Mutations in a minibinder modelled against a Burkholderia Fis family transcriptional regulator

The target was a Fis family transcriptional regulator from Burkholderia, possibly a single domain of the full protein.

Target sequence: MKPRTKPTSHRSKKPLSKDMLLPLTAAVARKKALEHHLALASLQNGNGTPDALSKVFQTIYLAYFVHEATVGRHDLDQFRMAEAAVVDCAVAGKKTDIFEIPAAGRAAVEHILLMHDQQLATVPAHVIATAHARLAQFVANEKLSPIAGV

Starting design, a 64-residue minibinder: MSAFEKLQEEILEAARKSGNPELIKAAEEKVAAFENSGGGDAEIFRLLLFFGLIFSKYADDEEQ

Structure prediction before any mutation:
């Protein structure tokens, strides 16, 4: 008969309680970062699609929710500029089937994606999970923007 | 076929393939609102965010 009793450890590897206090692994964070940077690149090189635009939209709002949770409602101008650029891209793309981030907003979008790379590498995983939950709640509403002041 | 018509089809196909009745209803409502608006700016925004949400690799259930 094999032993059934195991000592309980406070440093257990159970996936959702302890691992969620740590940042994502470097491999997971790098994979997520690659996905949104490839999406942005396609919107700058003539290969843009609504799928790529949707990824960049999602990344901007996730970055915003993480920023709000960690820094507060400060320095929101870059988020608003990035959002406006992506909205303009979406509206023009609906009319023309061409999905390119306008030059005037490109730096803001790039800045927010780079900020999200740092967030993925440094914030506890539960902060990222909460940002996803907040985005899901927001999508269920009829509001247009989760960024404060809209 | 336009890129947004393709997006609508992708949304409906994936939602129906999921077998989740709440997701199917939500997808049908978003697509119908987009069509009824004639592709208005607000409905473009909502359709794109809905697509990103249901097909995002950031969803918590992808963590193992």
């Amino acid at each position: 008969m094999k032993p059934r009793t195991k000592p309980t450890s406070h440093r257990s590897k159970k996936p959702l309680s302890k691992d969620m206090l740590l940042p994502l692994t470097a491999a997971v964070a790098r994979k997520k970062a690659l996905e949104h940077h490839l999406a942005l690149a396609s919107l700058q090189n003539g290969n843009g699609t609504p799928d790529a635009l949707s990824k960049v939209f999602q990344t901007i709002y996730l970055a915003y929710f993480v920023h709000e949770a960690t820094v507060g409602r400060h320095d929101l101008d870059q988020f608003r500029m990035a959002e406006a650029a992506v909205v303009d891209c979406a509206v023009a793309g609906k009319k023309t089937d061409i999905f390119e981030i306008p030059a005037a907003g490109r730096a803001a979008v790039e800045h927010i994606l780079l900020m999200h790379d740092q967030q993925l590498a440094t914030v506890p995983a539960h902060v990222i999970a909460t940002a996803h939950a907040r985005l899901a709640q927001f999508v269920a509403n009829e509001k247009l923007s989760p960024i404060a002041g809209v | 076929m336009s890129a947004f018509e393709k997006l609508q089809e992708e949304i409906l196909e994936a939602a129906r393939k999921s077998g989740n009745p709440e997701l199917i209803k939500a997808a049908e409502e978003k697509v119908a609102a987009f069509e009824n608006s004639g592709g208005g700016d607000a409905e473009i925004f909502r359709l794109l965010l809905f697509f990103g949400l249901i097909f995002s690799k950031y969803a918590d259930d992808e963590e193992q």

The site on the target was largely helical. It combined nonpolar side chains, among them Pro50, Phe57, Tyr61, Val91 and Val139, with polar and charged ones such as Asp51, Ser54, Gln58, Lys94 and Glu142. The starting binder met it mainly through helix 3, with further contacts from helices 1 and 2.

All structures and binding outcomes described here were predicted by computer, and none was measured. Each variant was built on and compared with the template, meaning the best design up to that point. Mutated positions always belong to the binder.

Glycine in place of Phe34, in helix 2, was computed to be strongly unfavorable. The phenylalanine had rested against target Lys94, and without it the binder could not be placed reliably on the target. Glycine removes the ring and makes a helix more flexible, and either effect could have contributed. Phe34 was retained.

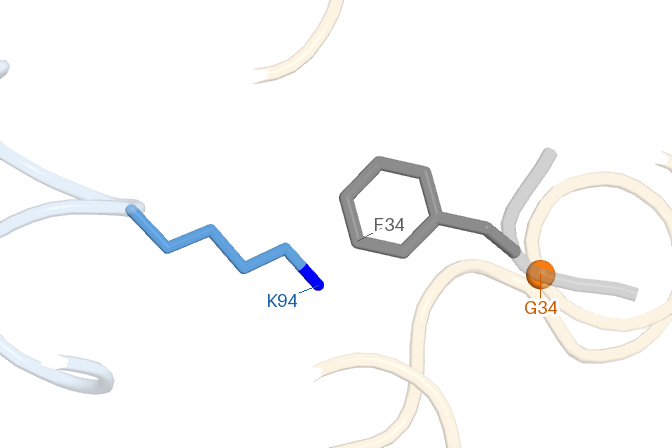
Glycine in place of Phe34 near target Lys94, with the old side chain in gray, the new in orange and target residues in blue. Throughout, dashed lines are the polar contacts of just the one model drawn; the description keeps to bonds found in a majority of the models.

With alanine in place of Gly52, in helix 3, predicted affinity increased. The backbone hydrogen bond to target Ser54 persisted, and the added methyl group packed against Ser54 and Gln58 of the target. Alanine probably filled a small gap while also favoring the helical conformation. This variant became the template.

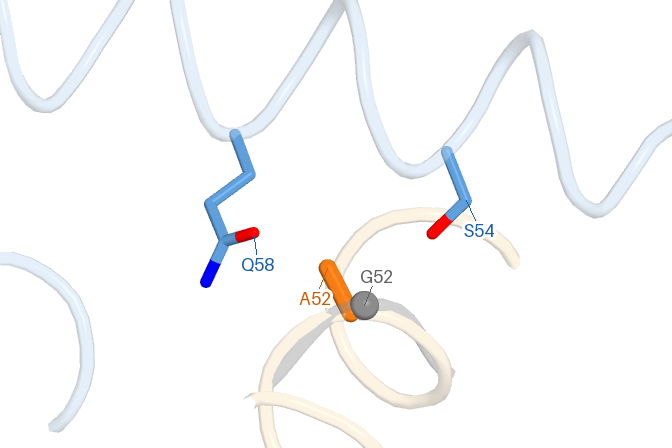
Alanine in place of Gly52, beside target Ser54 and Gln58.

A variant with alanine in place of Lys30, in helix 2, was predicted to bind much worse. The lysine had formed a salt bridge with target Glu142, which a short, uncharged side chain cannot do. No dependable binding arrangement emerged, suggesting that the reach or charge of lysine helped to position the binder. The mutation was discarded.

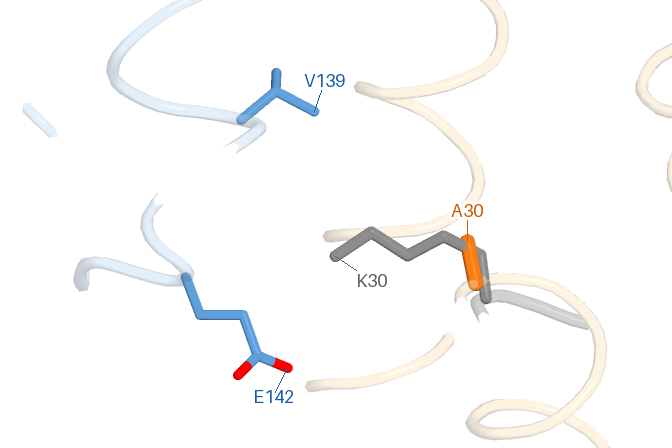
Alanine in place of Lys30, with target Val139 and Glu142.

Lysine in place of Ala3, in helix 1, together with glutamine in place of Ile44, in helix 3, was predicted to stabilize the complex. Lys3 kept the alanine's packing on target Pro50 and Phe99 and its backbone hydrogen bond to Asp97, while adding packing on Asp97 and hydrogen bonds to the backbone of Gly48 and Asp97. Gln44 lay against target Ala90 and Lys94, as isoleucine had, and also hydrogen-bonded to the Ala90 backbone. Nearby, binder Gly39 and Asp41 gained a backbone hydrogen bond and a salt bridge, respectively, with target Lys94, although binder Phe4 lost contact with Lys94 and Phe99. Both new side chains offer a hydrocarbon stem and a polar tip, which may suit exposed target backbone, but their contributions could not be separated. Both were carried forward.

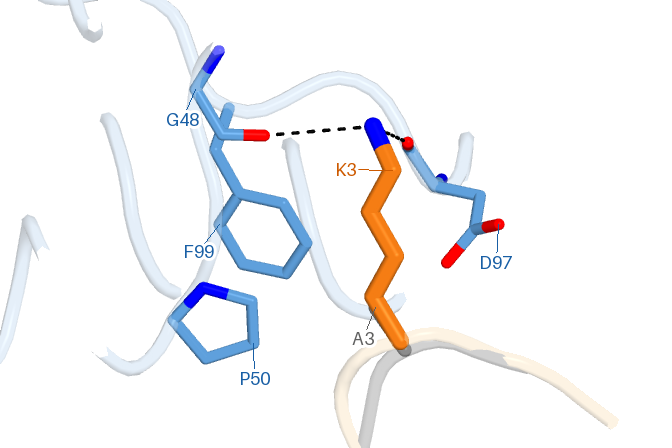
Lysine in place of Ala3, with target Gly48, Pro50, Asp97 and Phe99.

Tyrosine in place of Phe34 left predicted affinity essentially unchanged. Its ring packed on target Lys94 as before, and the hydroxyl found no additional partner. Set beside the glycine result, this suggested that the ring was the useful feature. The template kept phenylalanine.

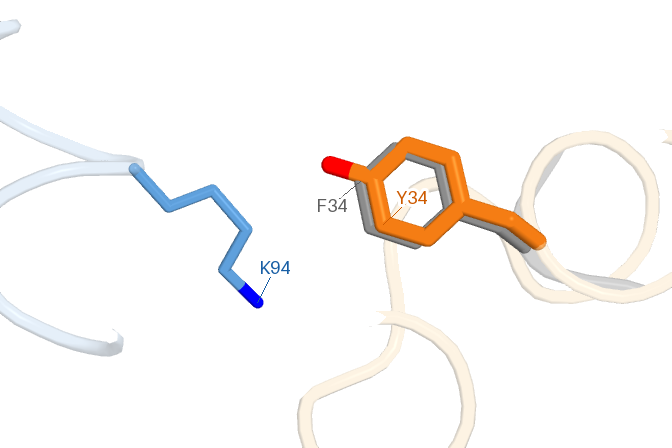
Tyrosine in place of Phe34, next to target Lys94.

Predicted affinity fell sharply with tryptophan in place of Gly39. This loop residue had made a backbone hydrogen bond to target Lys94, and the variant had no trustworthy placement on the target. The loop may have needed a conformation accessible to glycine, or lacked room for a large ring. Gly39 stayed.

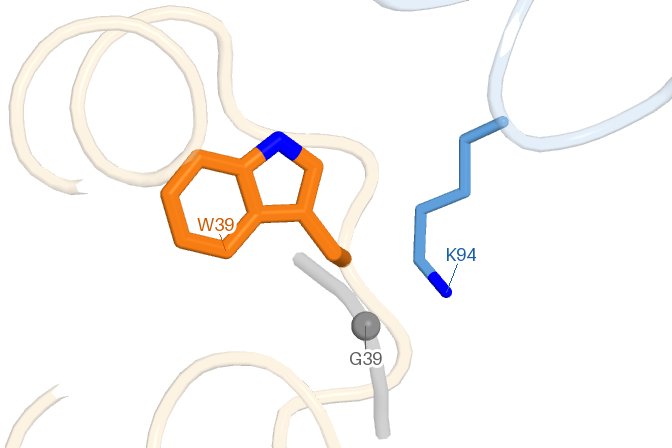
Tryptophan in place of Gly39, near target Lys94.

Glutamine in place of Leu49, in helix 3, was predicted to destabilize the complex greatly. Leucine had nestled among target Phe57, Tyr61, Phe138 and Val139. Of these, glutamine touched only Phe138, and it formed a hydrogen bond to the backbone of target Leu144. That bond apparently did not repay the lost packing and the cost of putting an amide in a hydrophobic pocket. Leucine was kept.

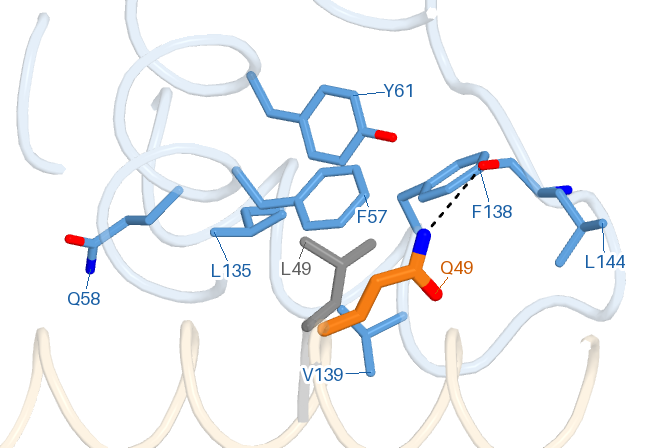
Glutamine in place of Leu49, with target residues including Phe57, Tyr61, Phe138, Val139 and Leu144.

Combining tyrosine in place of Lys30 with isoleucine in place of Asp41, in helix 3, gave a far lower predicted affinity. In the template, Lys30 paired with target Glu142, while Asp41 paired with target Lys94 and packed on Val91. Neither replacement could form a salt bridge, and the binding geometry became uncertain. Charge loss was a plausible cause, though neither mutation could be singled out. Both were dropped.

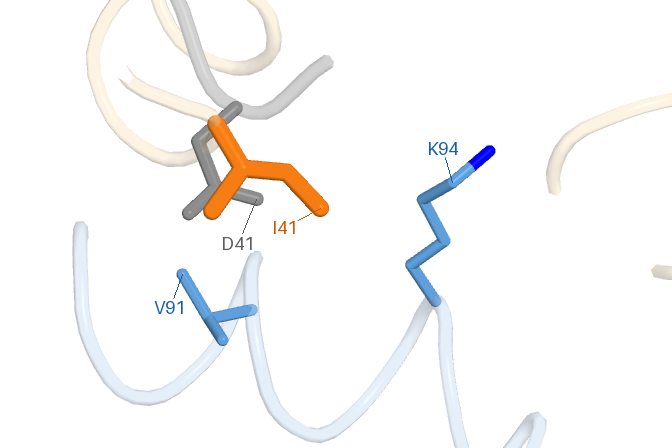
Isoleucine in place of Asp41, with target Val91 and Lys94.

Glutamate in place of Asp41 was computed to be unfavorable. It preserved the negative charge and the packing on target Val91, but the salt bridge to Lys94 disappeared, as did a contact between binder Phe51 and target Ser54. The extra methylene probably moved the carboxylate out of position, so charge alone seemed insufficient. Aspartate remained.

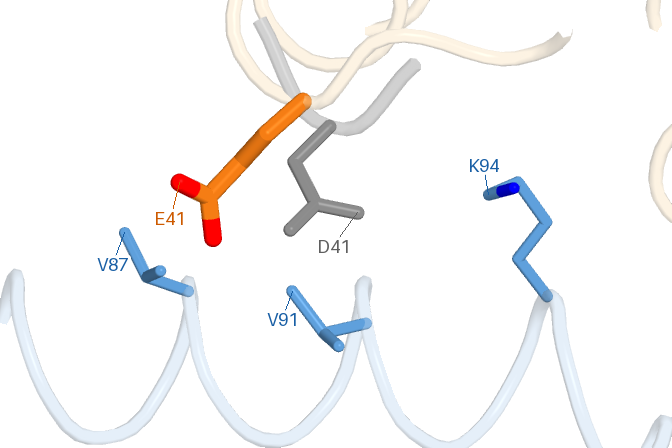
Glutamate in place of Asp41, with target Val87, Val91 and Lys94.

A variant carrying aspartate in place of Leu7, in helix 1, and tryptophan in place of Phe51, in helix 3, was predicted to bind far worse. Leu7 had packed on target Pro50 and Asp51, and Phe51 on target Asp51 and Ser54. The resulting complex was too uncertain for contacts to be assigned. The new aspartate may have repelled target Asp51, the tryptophan may have been too large, or both. Neither was adopted.

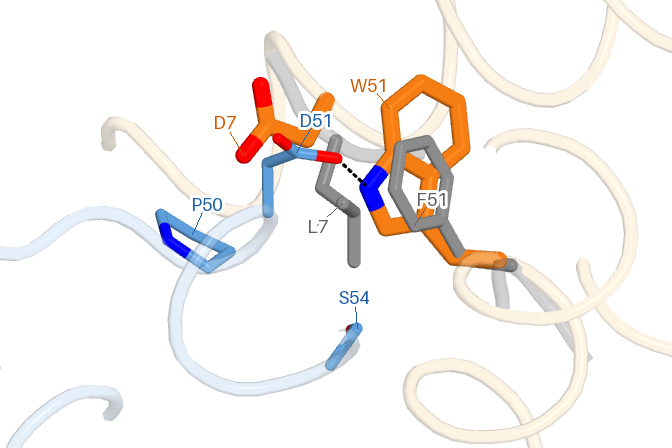
Tryptophan in place of Phe51 and aspartate in place of Leu7, with target Pro50, Asp51 and Ser54.

Tyrosine in place of Ser2, just ahead of helix 1, caused a large decrease in predicted affinity. The serine had only grazed target Asp97, yet the variant had no well-defined bound position. So slight a contact did not explain the result. The template was unchanged.

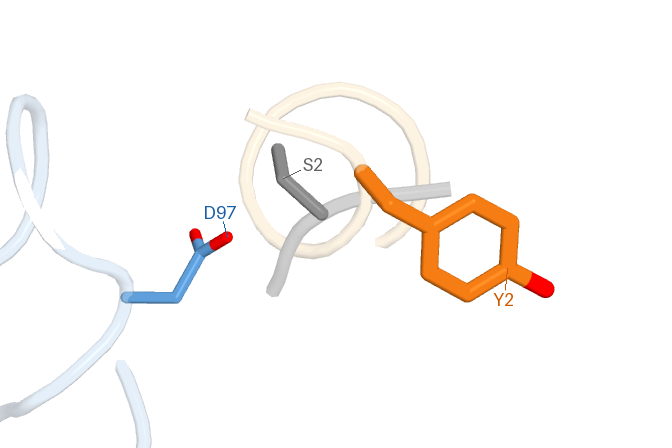
Tyrosine in place of Ser2, near target Asp97.

With tyrosine in place of Arg46, in helix 3, predicted affinity was much lower. Arginine had lain against target Glu142, and the variant could not be positioned with confidence. A rigid, neutral ring may have been a poor substitute for a flexible, positive side chain beside this acidic loop residue. Tyrosine was not kept.

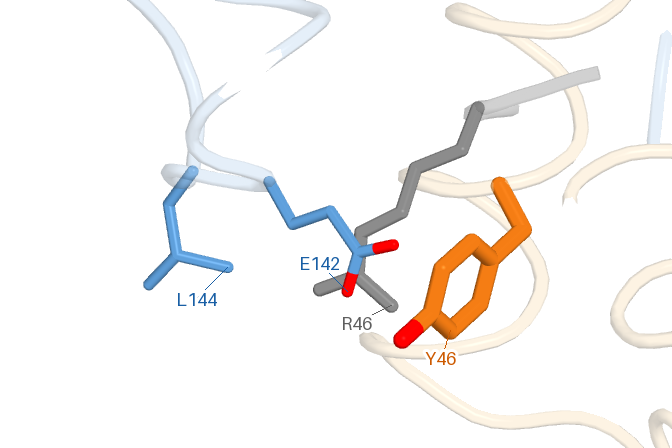
Tyrosine in place of Arg46, with the variant overlaid on the template's pose and target Glu142 and Leu144 shown.

Glycine in place of Phe51 decreased predicted affinity. The ring's packing on target Asp51 and Ser54 was lost, leaving no persistent contact from this position. Neighboring binder Ala52 also lost its backbone hydrogen bond to Ser54, suggesting that the phenylalanine helped to seat this turn of helix 3. Phe51 was retained.

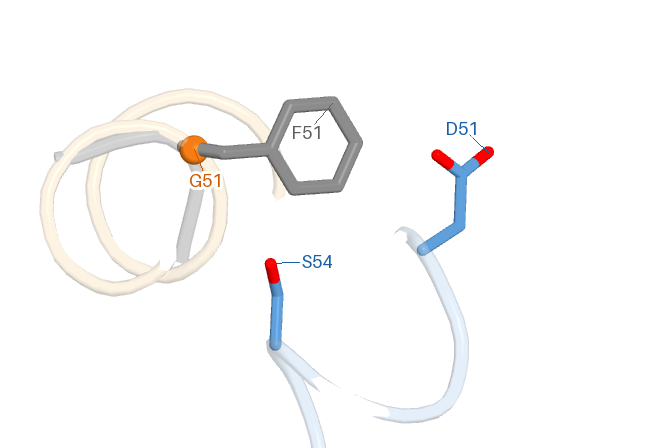
Glycine in place of Phe51, beside target Asp51 and Ser54.

Lysine in place of Arg46 was computed to be favorable. Whereas arginine had rested on target Glu142, lysine packed on target Phe138 and Val139 and hydrogen-bonded to the Phe138 backbone. Binder Lys30 also gained packing on Val139. The slimmer amine probably reached backbone carbonyls at the end of this target helix more readily than either arginine or tyrosine could. This variant became the template.

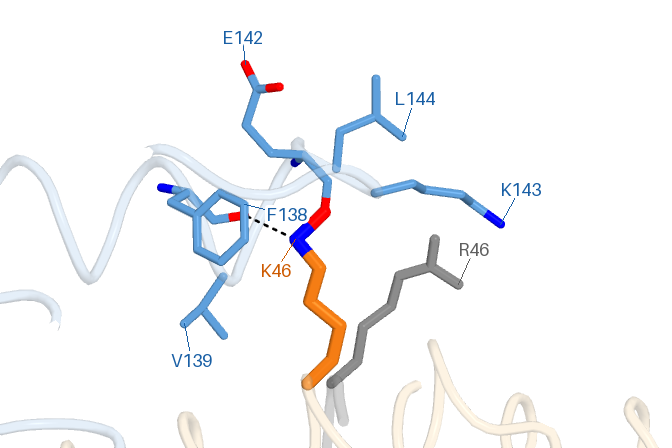
Lysine in place of Arg46, with target Phe138, Val139, Glu142, Lys143 and Leu144.

Predicted affinity was higher with leucine in place of Phe45, in helix 3. Phenylalanine had touched target Phe57, Val87, Ala90 and Val91, whereas leucine touched only Phe57 and Val87, and binder Leu48 lost its contact with Phe57. The contacts therefore did not account for the gain, although a smaller hydrophobic side chain may have fitted with less strain. Leu45 was carried forward.

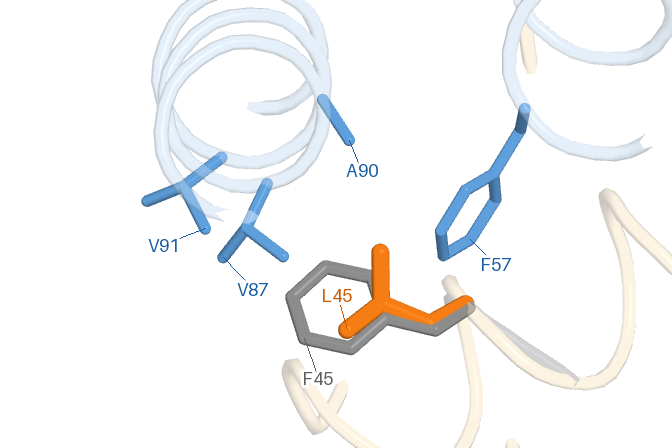
Leucine in place of Phe45, with target Phe57, Val87, Ala90 and Val91.

Glutamate in place of Ser56, in helix 3, was computed to be roughly neutral. It kept the hydrogen bond to target Gln58 and added a salt bridge with target Lys32, along with packing and a hydrogen bond to target His132. These gains may have been offset by the cost of immobilizing a charged side chain and stripping water from it. The template kept serine.

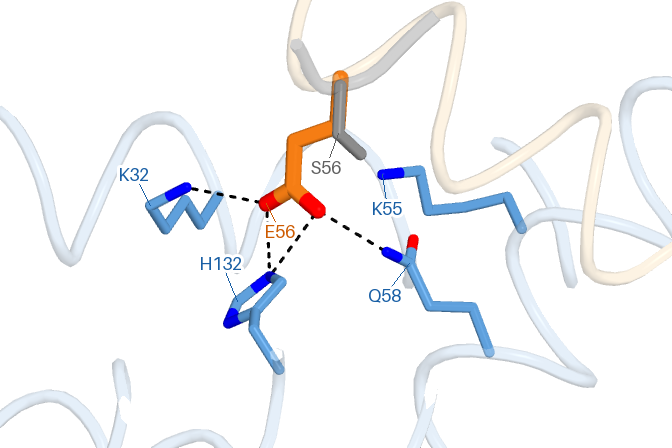
Glutamate in place of Ser56, with target Lys32, Lys55, Gln58 and His132.

Proline in place of Phe34 was predicted to destabilize the complex severely. The packing on target Lys94 vanished, binder Lys30 lost its packing and hydrogen bond with target Val139, and binder Leu7 lost contact with target Asp51. Like glycine, and unlike tyrosine, proline lacks an aromatic ring and suits the interior of a helix poorly, so it may have distorted helix 2. It was discarded.

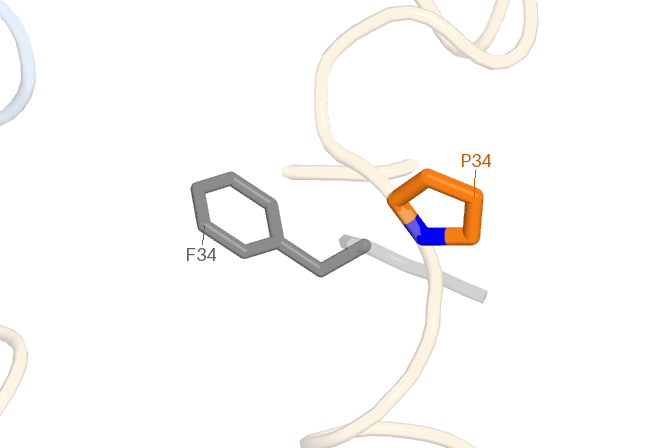
Proline in place of Phe34, with the previous binder overlaid on the new pose and no target residue near enough to be drawn.

The best design overall was the template carrying Lys3, Gln44, Leu45, Lys46 and Ala52. It was predicted to bind far better than the starting design, and its interface was modelled with confidence.

Final sequence: MSKFEKLQEEILEAARKSGNPELIKAAEEKVAAFENSGGGDAEQLKLLLFFALIFSKYADDEEQ

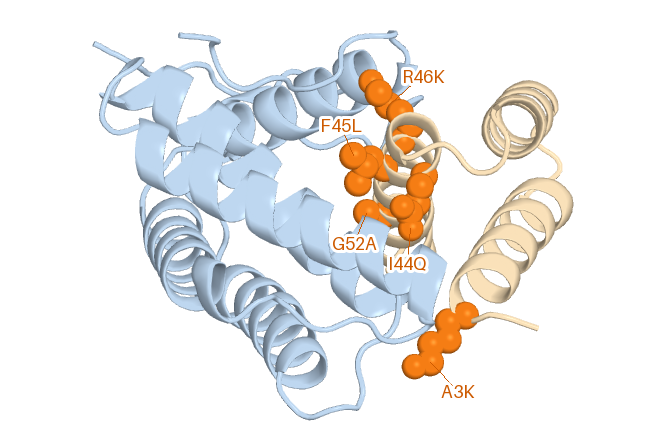
The final complex, with the target in pale blue, the binder in pale orange and side chains that differ from the start as orange spheres.

Overall, the predictions favored a binder with a closely fitted hydrophobic face on helix 3. This meant leucine at position 49 in the target's Phe57, Tyr61, Phe138 and Val139 pocket, leucine over phenylalanine at 45, phenylalanine at 51 and alanine over glycine at 52. Binder Leu48, Phe50 and Leu53 completed this face but were not varied. Around it, the predictions favored lysines at binder positions 30 and 46, which in the final design hydrogen-bonded to the target backbone between Phe138 and Lys143, and the pair of Lys3 and Gln44, which also reached target backbone. Target Lys94 was best matched by an aromatic ring at binder position 34, glycine at 39 and aspartate at 41. The predictions disfavored a polar residue at 49, glycine or proline at 34, glycine at 51, alanine at 30, glutamate at 41, and bulky rings at 2, 39 or 46. Additional contacts did not by themselves raise predicted affinity.